# A nanobody against KH domain-containing, RNA-binding, signal transduction-associated protein 3

Let's begin with a leucine. It sat in a loop of our target, KH domain-containing, RNA-binding, signal transduction-associated protein 3, a greasy side chain between helices rich in glutamate, arginine and lysine.

Here is the target: IDKFQKGEGKEDEKYIDVVINKNMKLGQKVLIPVKQFPKFNFVGKLLGPRGNSLKRLQEETLTKMSILGKGSMRDKAKEEELRKSGEAKYFHLNDDLHVLIEVFAPPAEAYARMGHALEEIKKFLIP

And here is the starting binder, a nanobody of 113 residues: EVQLVESGGGVVQPGGSLRLSCVASRITISKRLMAWYRQTPGNQRDWLATIGADGEKPYADSVKGRFTVSRDNAKNTVYLQMNSLRPEDTALYYCRDLNRNYWGQGTLVTVSS

Structure prediction before any mutation:
Amino acid sequence: IDKFQKGEGKEDEKYIDVVINKNMKLGQKVLIPVKQFPKFNFVGKLLGPRGNSLKRLQEETLTKMSILGKGSMRDKAKEEELRKSGEAKYFHLNDDLHVLIEVFAPPAEAYARMGHALEEIKKFLIP
Amino acid sequence: EVQLVESGGGVVQPGGSLRLSCVASRITISKRLMAWYRQTPGNQRDWLATIGADGEKPYADSVKGRFTVSRDNAKNTVYLQMNSLRPEDTALYYCRDLNRNYWGQGTLVTVSS
Repeated sequence: IDKFQKGEGKEDEKYIDVVINKNMKLGQKVLIPVKQFPKFNFVGKLLGPRGNSLKRLQEETLTKMSILGKGSMRDKAKEEELRKSGEAKYFHLNDDLHVLIEVFAPPAEAYARMGHALEEIKKFLIP
Repeated sequence: EVQLVESGGGVVQPGGSLRLSCVASRITISKRLMAWYRQTPGNQRDWLATIGADGEKPYADSVKGRFTVSRDNAKNTVYLQMNSLRPEDTALYYCRDLNRNYWGQGTLVTVSS
């Protein structure tokens, strides 16, 4: 929102904030605490029955959420195979397990969506 | 202090319709992320619908096709049109401003014959 063109104030040096409501992209990686709670199935909790918990979370917050990183795939042998393939879409498998939250919206709304998403996802990151 | 005031609740027969209103003061809703929730006794608030600045209007599966969210910027009001009401829609309905995380006081909807 800080696409500032010029100041408009005269006597007290006030400025009119000229806001161009162009969409921005926000991304946030949220670490899943598998080292603190190695026996807890966070991926299962996040997805919920038939993936419906994550689906609802994304719809409610108007965000895109992806479970990525080491341990994000159910088949661990397949995960390792894909990691070693070197393909760009699997580079995230070299990172610790996390949720990637993405927003594409005008600045004020983008921050509101991200803040709400972070608030809601915390509930799923506690055993 | 920001206030969100819901109204339009009442008693209605199954199959009926109601329109809830959420009037905002001390904020302008035109570019805000607004949402509707409902709560039955002993339960957490359930999300129903959101209305975003770009006109996106996602709905919970339980109300999709029956409920419509909208806003009137001139009246600084968000609406929830509820059609084909069912006894399980009986709840206290809340409006929420997600930009600042403010809640209204709620308006009661009772669906019974």

Every structure here was predicted, and every effect judged from a computed interface, with nothing measured. Numbering runs sequentially along each chain and follows no antibody scheme.

That leucine was target L62, and the binder's CDR2 rested on it through E56 and P58. Binder L33, in CDR1, lay against target E109 and R113, while CDR3 reached target A112, H116 and E119. From the binder's framework, Y37 hydrogen-bonded to target E60, and W47 leaned on target E59 and E60.

## Where the three loops met the target

We start in CDR2 with A53Y, which made the nanobody bind far worse in the prediction. The alanine had hydrogen-bonded to target E109 through its backbone, and with tyrosine the binder could not be placed reliably. Perhaps a backbone that close to the target left no room for a ring. The starting design remained the current lead.

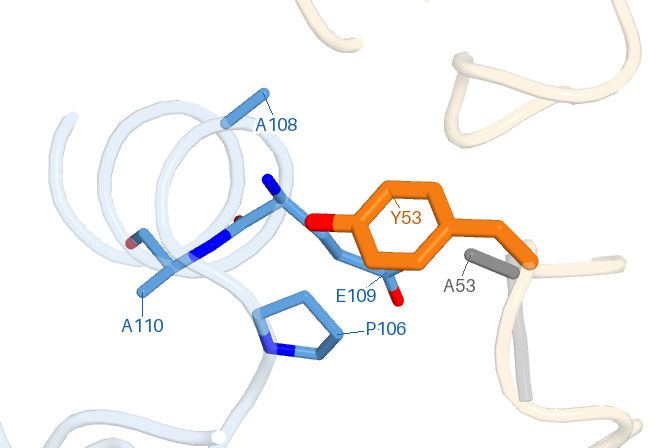
A53Y is laid onto the earlier pose, with the old side chain in gray, the new one in orange, and target P106, A108, E109 and A110 in blue. These views use one predicted model apiece and draw its polar contacts as dashes; only those that persist from model to model count as bonds in the text.

Applied to the current lead, P58R, also in CDR2, favored predicted binding. Proline had touched only target L62. Arginine kept that contact and reached target E59, and binder T50 settled against the leucine too. A long, positively tipped side chain plausibly suited a greasy spot with acidic neighbors, although no salt bridge appeared. This variant became the current lead.

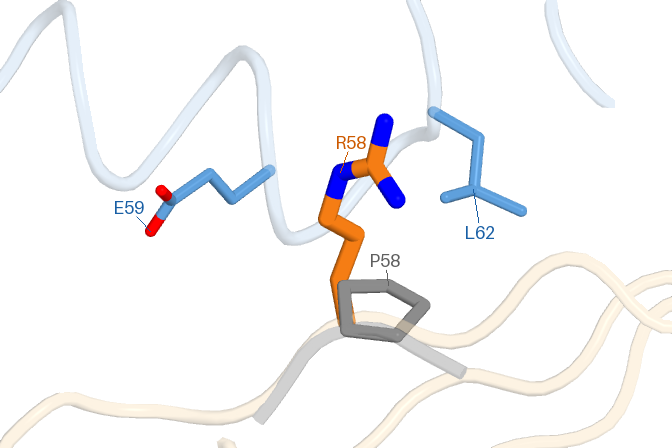
P58R is shown with target E59 and L62.

When L98F, in CDR3, was set against the current lead, the predicted advantage went to the lead. Leucine and phenylalanine both lay against target H116, so the contacts did not explain the loss. The leucine stayed.

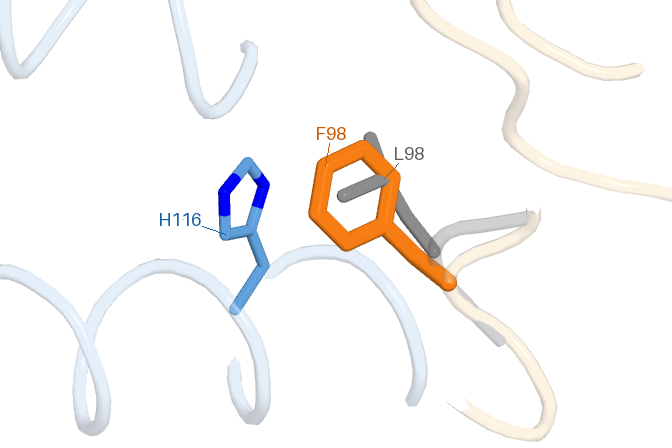
L98F is shown beside target H116.

For L33Y, in CDR1, the computed binding verdict was strongly favorable. Leucine had rested on target E109, A112 and R113. Tyrosine kept those partners, extended to target T61 and L62, and hydrogen-bonded to both the T61 backbone and target H116. Elsewhere, binder K64 gained a salt bridge with target E59. My reading is that the ring and its hydroxyl joined the two sides of the site. This variant, carrying L33Y and P58R, became the current lead.

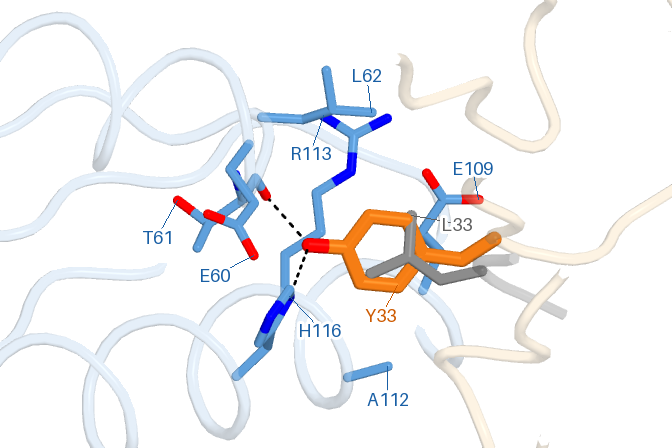
L33Y is shown among target T61, L62, E109, A112, R113 and H116.

## Around target L62 and its charged neighbors

With G52Q and E56Q together in CDR2, the predicted change in binding was a large decrease. Binder G52 had grazed target L62, E109 and R113, while binder E56 had lain on L62 and formed a salt bridge with R113. The variant gave no trustworthy pose. Crowding at the glycine or loss of the charge pair could have been responsible, but neither substitution was tested alone.

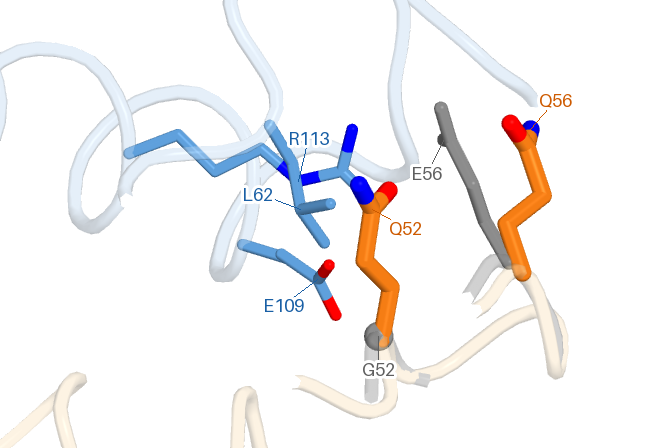
G52Q and E56Q are laid onto the earlier pose near target L62, E109 and R113.

Put simply, R58L was predicted to make the binder stick far less tightly. Arginine had spanned target E59 and L62, and with leucine the binder's placement became uncertain. You might expect one leucine to welcome another, but hydrocarbon alone apparently could not replace arginine at this partly acidic spot.

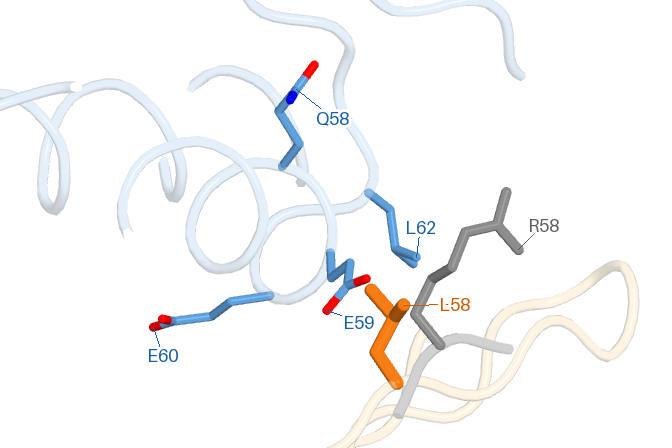
R58L is shown with target Q58, E59, E60 and L62.

The pair Y33D and G52N made the nanobody bind far worse, as modelled. Both new residues touched target L62, and the aspartate formed a salt bridge with target R113, but the tyrosine's broad packing and hydrogen bonds were gone. The pose shifted, breaking the hydrogen bonds from binder T50 to the target E60 backbone and from binder A53 to target E109. A new charge pair evidently did not compensate, though the blame could not be divided between the substitutions.

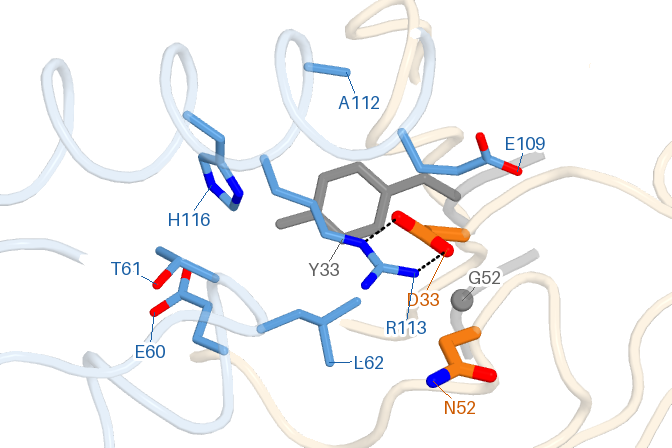
Y33D and G52N are shown among target E60, T61, L62, E109, R113 and H116.

Applied to the current lead, K31N in CDR1 was about neutral for predicted binding. Lysine had held no steady contact, and asparagine only brushed target E109, so there was probably little to gain or lose. It was not carried forward.

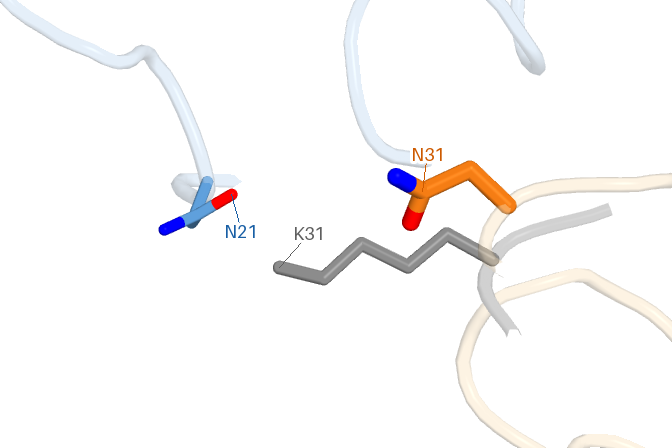
K31N is shown with target N21.

In the comparison of T50Y plus R58K with the current lead, the predicted advantage lay heavily with the lead. Binder T50 had hydrogen-bonded to the backbone of target E60 and, like binder R58, had touched target L62. No dependable pose emerged for the variant. Lysine preserved the positive charge, which tempts us to blame the bulky tyrosine, but arginine's shape may have mattered as well.

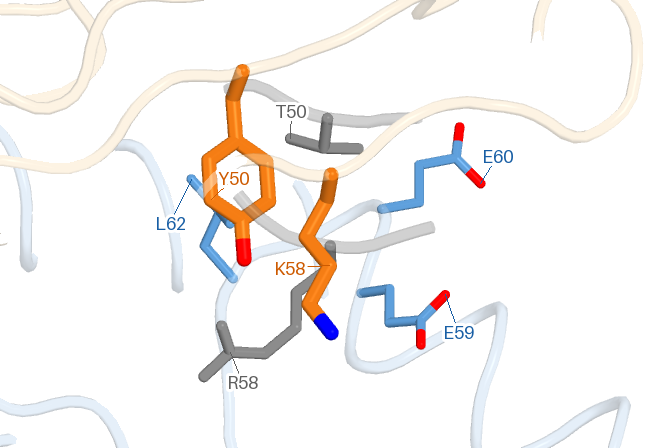
T50Y and R58K are shown with target E59, E60 and L62.

Looking at Y33S, the computed verdict was strongly unfavorable. Serine hydrogen-bonded to target E109 but gave up the ring's other partners. Binder A53 traded its backbone hydrogen bond to E109 for simple packing, and binder K64 lost its salt bridge. Serine was presumably too short to span the site.

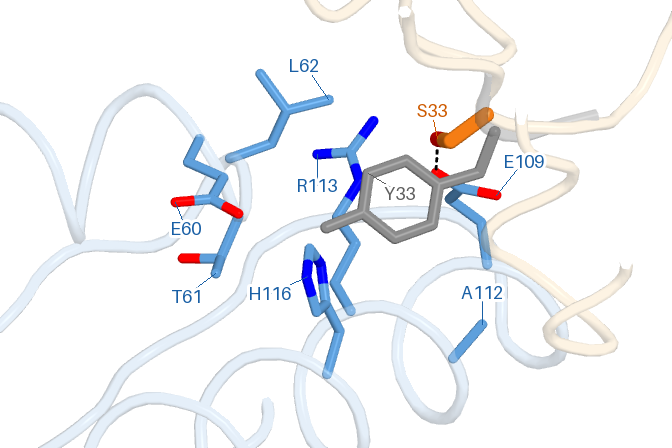
Y33S is shown among target T61, L62, E109, A112, R113 and H116.

For R58Y, the expected change in binding was a steep decrease. Where arginine had lain along target E59 and L62, tyrosine left no reliable pose to inspect. A rigid, uncharged ring may have been a poor substitute for a flexible, positive chain.

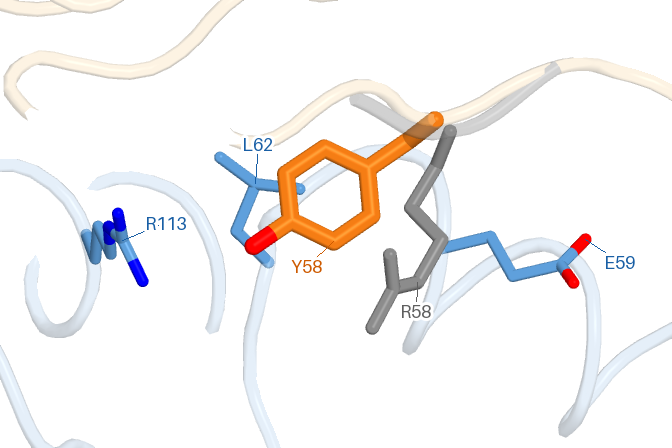
R58Y is laid onto the earlier pose beside target E59, L62 and R113.

In plain terms, R58E made the modelled binder hold on far less tightly. Again the complex could not be placed with confidence. Reversing the charge would have put an acid next to target E59, so repulsion was a reasonable suspect. Since uncharged leucine and tyrosine had also fared badly, losing arginine itself probably mattered too.

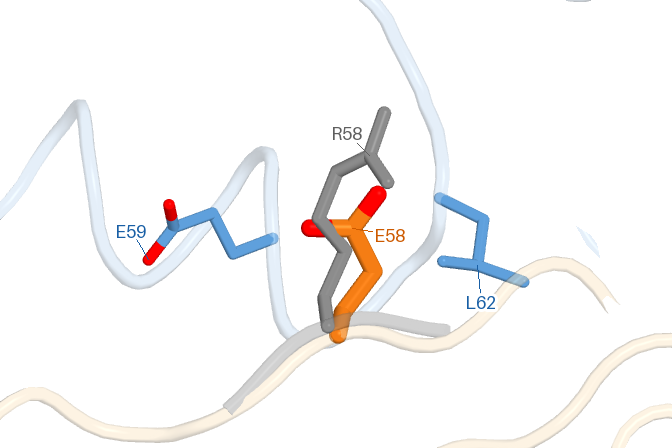
R58E is laid onto the earlier pose beside target E59 and L62.

## Along the target helix from E109 to H116

Y33N made the nanobody bind far worse in the prediction. Asparagine touched only target E109. The binder's CDR3 picked up contacts, R96 with target E120, N99 with target A112 and N101 with target E119, but these apparently could not replace the tyrosine's reach across the site.

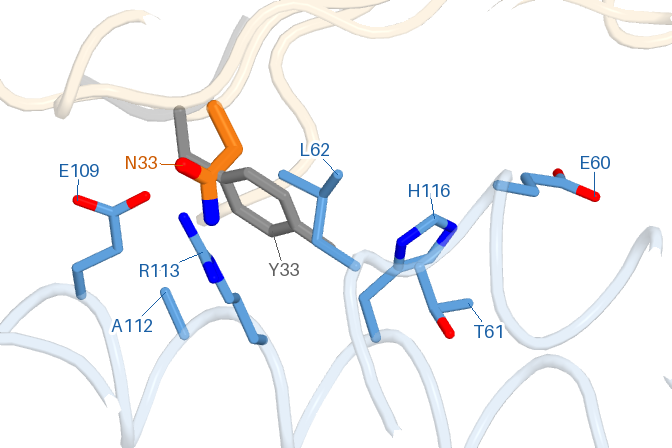
Y33N is shown among target T61, L62, E109, A112, R113 and H116.

Applied together to the current lead, the CDR2 substitutions A53S and K57I favored predicted binding. Serine kept the backbone hydrogen bond to target E109 and added another through its side chain. Binder position 57 had no steady contact before or after. A small hydroxyl fitting where tyrosine seemingly had not is an attractive explanation, but no variant separated the two substitutions. Both joined L33Y and P58R in the current lead.

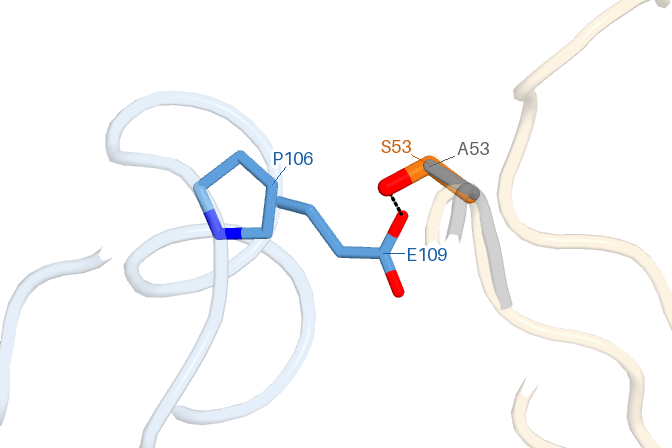
A53S is shown with target P106 and E109.

Between Y33H and the current lead, the computed advantage went to the lead by a wide margin. Histidine touched target L62 and hydrogen-bonded to target E109, and binder R96 gained a salt bridge with target E120. The links to target T61 and H116 were lost, however, which suggested that the smaller ring lacked the reach.

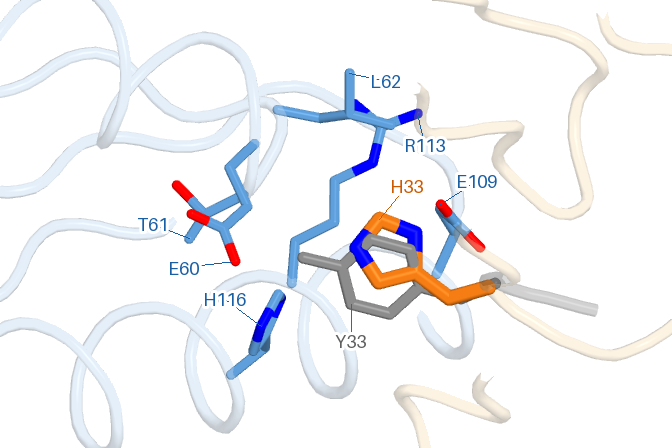
Y33H is shown with the old binder laid onto the new pose, near target T61, L62, E109, R113 and H116.

## CDR1 and CDR3, on either side of the site

For N101G, in CDR3, the predicted binding verdict was neutral. Neither asparagine nor glycine held a steady contact with the target, which probably explained why removing the side chain mattered so little. The current lead stayed as it was.

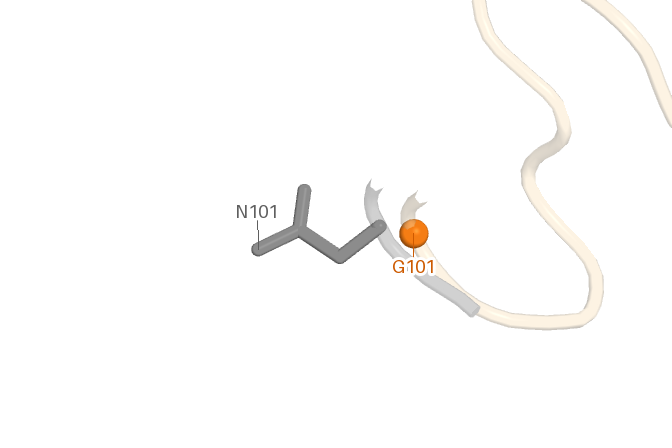
N101G is shown with no target residue close enough to draw.

With I29V, in CDR1, the computed change in binding was essentially none. The substitution shortened a hydrophobic side chain that had no lasting target contact in either form, and it was not kept.

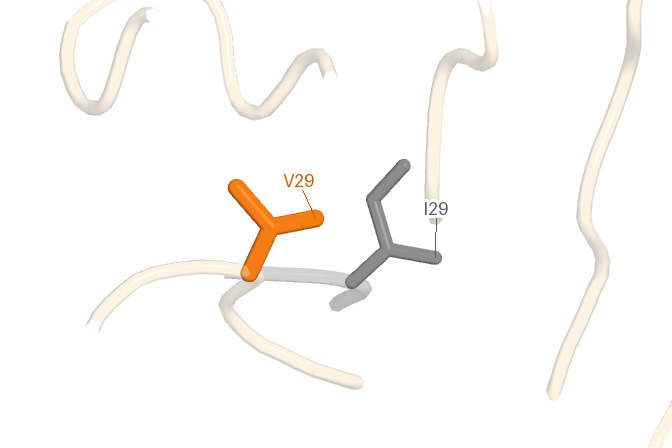
I29V is shown with no target residue within drawing range.

Put simply, S30R with Y33F, both in CDR1, was predicted to make the binder stick far less tightly. Binder position 30 made no steady contact either way. Phenylalanine preserved the ring's packing but lost the hydrogen bonds to the target T61 backbone and target H116. That pointed to the missing hydroxyl, although an effect of S30R could not be excluded.

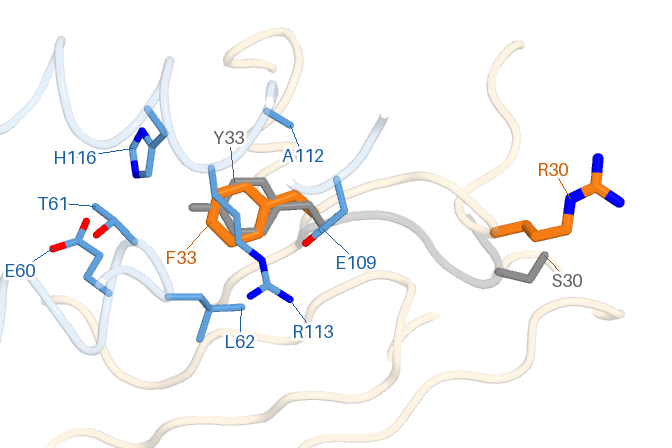
Y33F and S30R are shown with target T61, L62, E109, A112, R113 and H116.

Combining I29V and N101G left the nanobody binding much as before in the prediction. Neither position engaged the target steadily, before or after, and the pair was not carried forward.

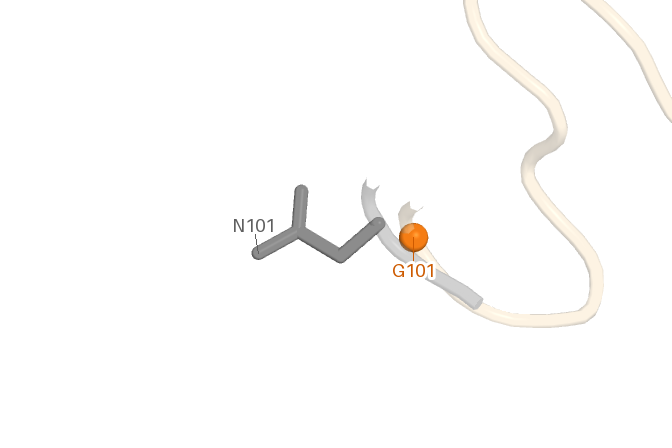
N101G is shown in the paired variant, with no target residue near enough to draw.

## The interface as a whole

The best design carried L33Y, A53S, K57I and P58R, and it was predicted to bind far better than the starting nanobody.

Here is its sequence: EVQLVESGGGVVQPGGSLRLSCVASRITISKRYMAWYRQTPGNQRDWLATIGSDGEIRYADSVKGRFTVSRDNAKNTVYLQMNSLRPEDTALYYCRDLNRNYWGQGTLVTVSS

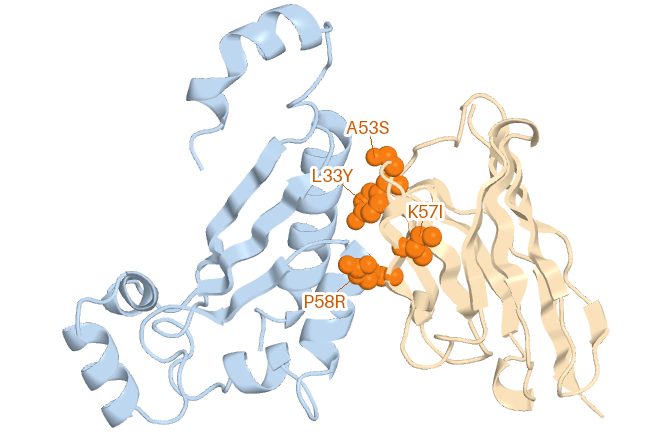
The whole final complex is shown with the target in pale blue, the binder in pale orange, and the side chains that differ from the start as orange spheres.

So what did this target want? Above all, the predictions favored tyrosine at binder position 33, with a ring that packed from target T61 and L62 across to E109, A112 and R113, and hydrogen bonds to the T61 backbone and H116. At binder position 58 they favored arginine, lying along target E59 and L62. At position 53 they favored a small residue that hydrogen-bonded to target E109, with serine's benefit seen only alongside K57I.

Around these, binder T50 bonded to the target E60 backbone, binder D54 and E56 paired with target R113, and binder L98 rested on target H116. Framework Y37 and W47 also met target E60, though neither was varied.

The predictions disfavored smaller polar residues at binder position 33, leucine, tyrosine or glutamate at 58, tyrosine at 53 and phenylalanine at 98. Paired substitutions also warned, less directly, against removing the Y33 hydroxyl, enlarging T50 or G52, or neutralizing E56. The substitutions tried at binder positions 29, 31 and 101, which lacked steady target contacts, made little predicted difference.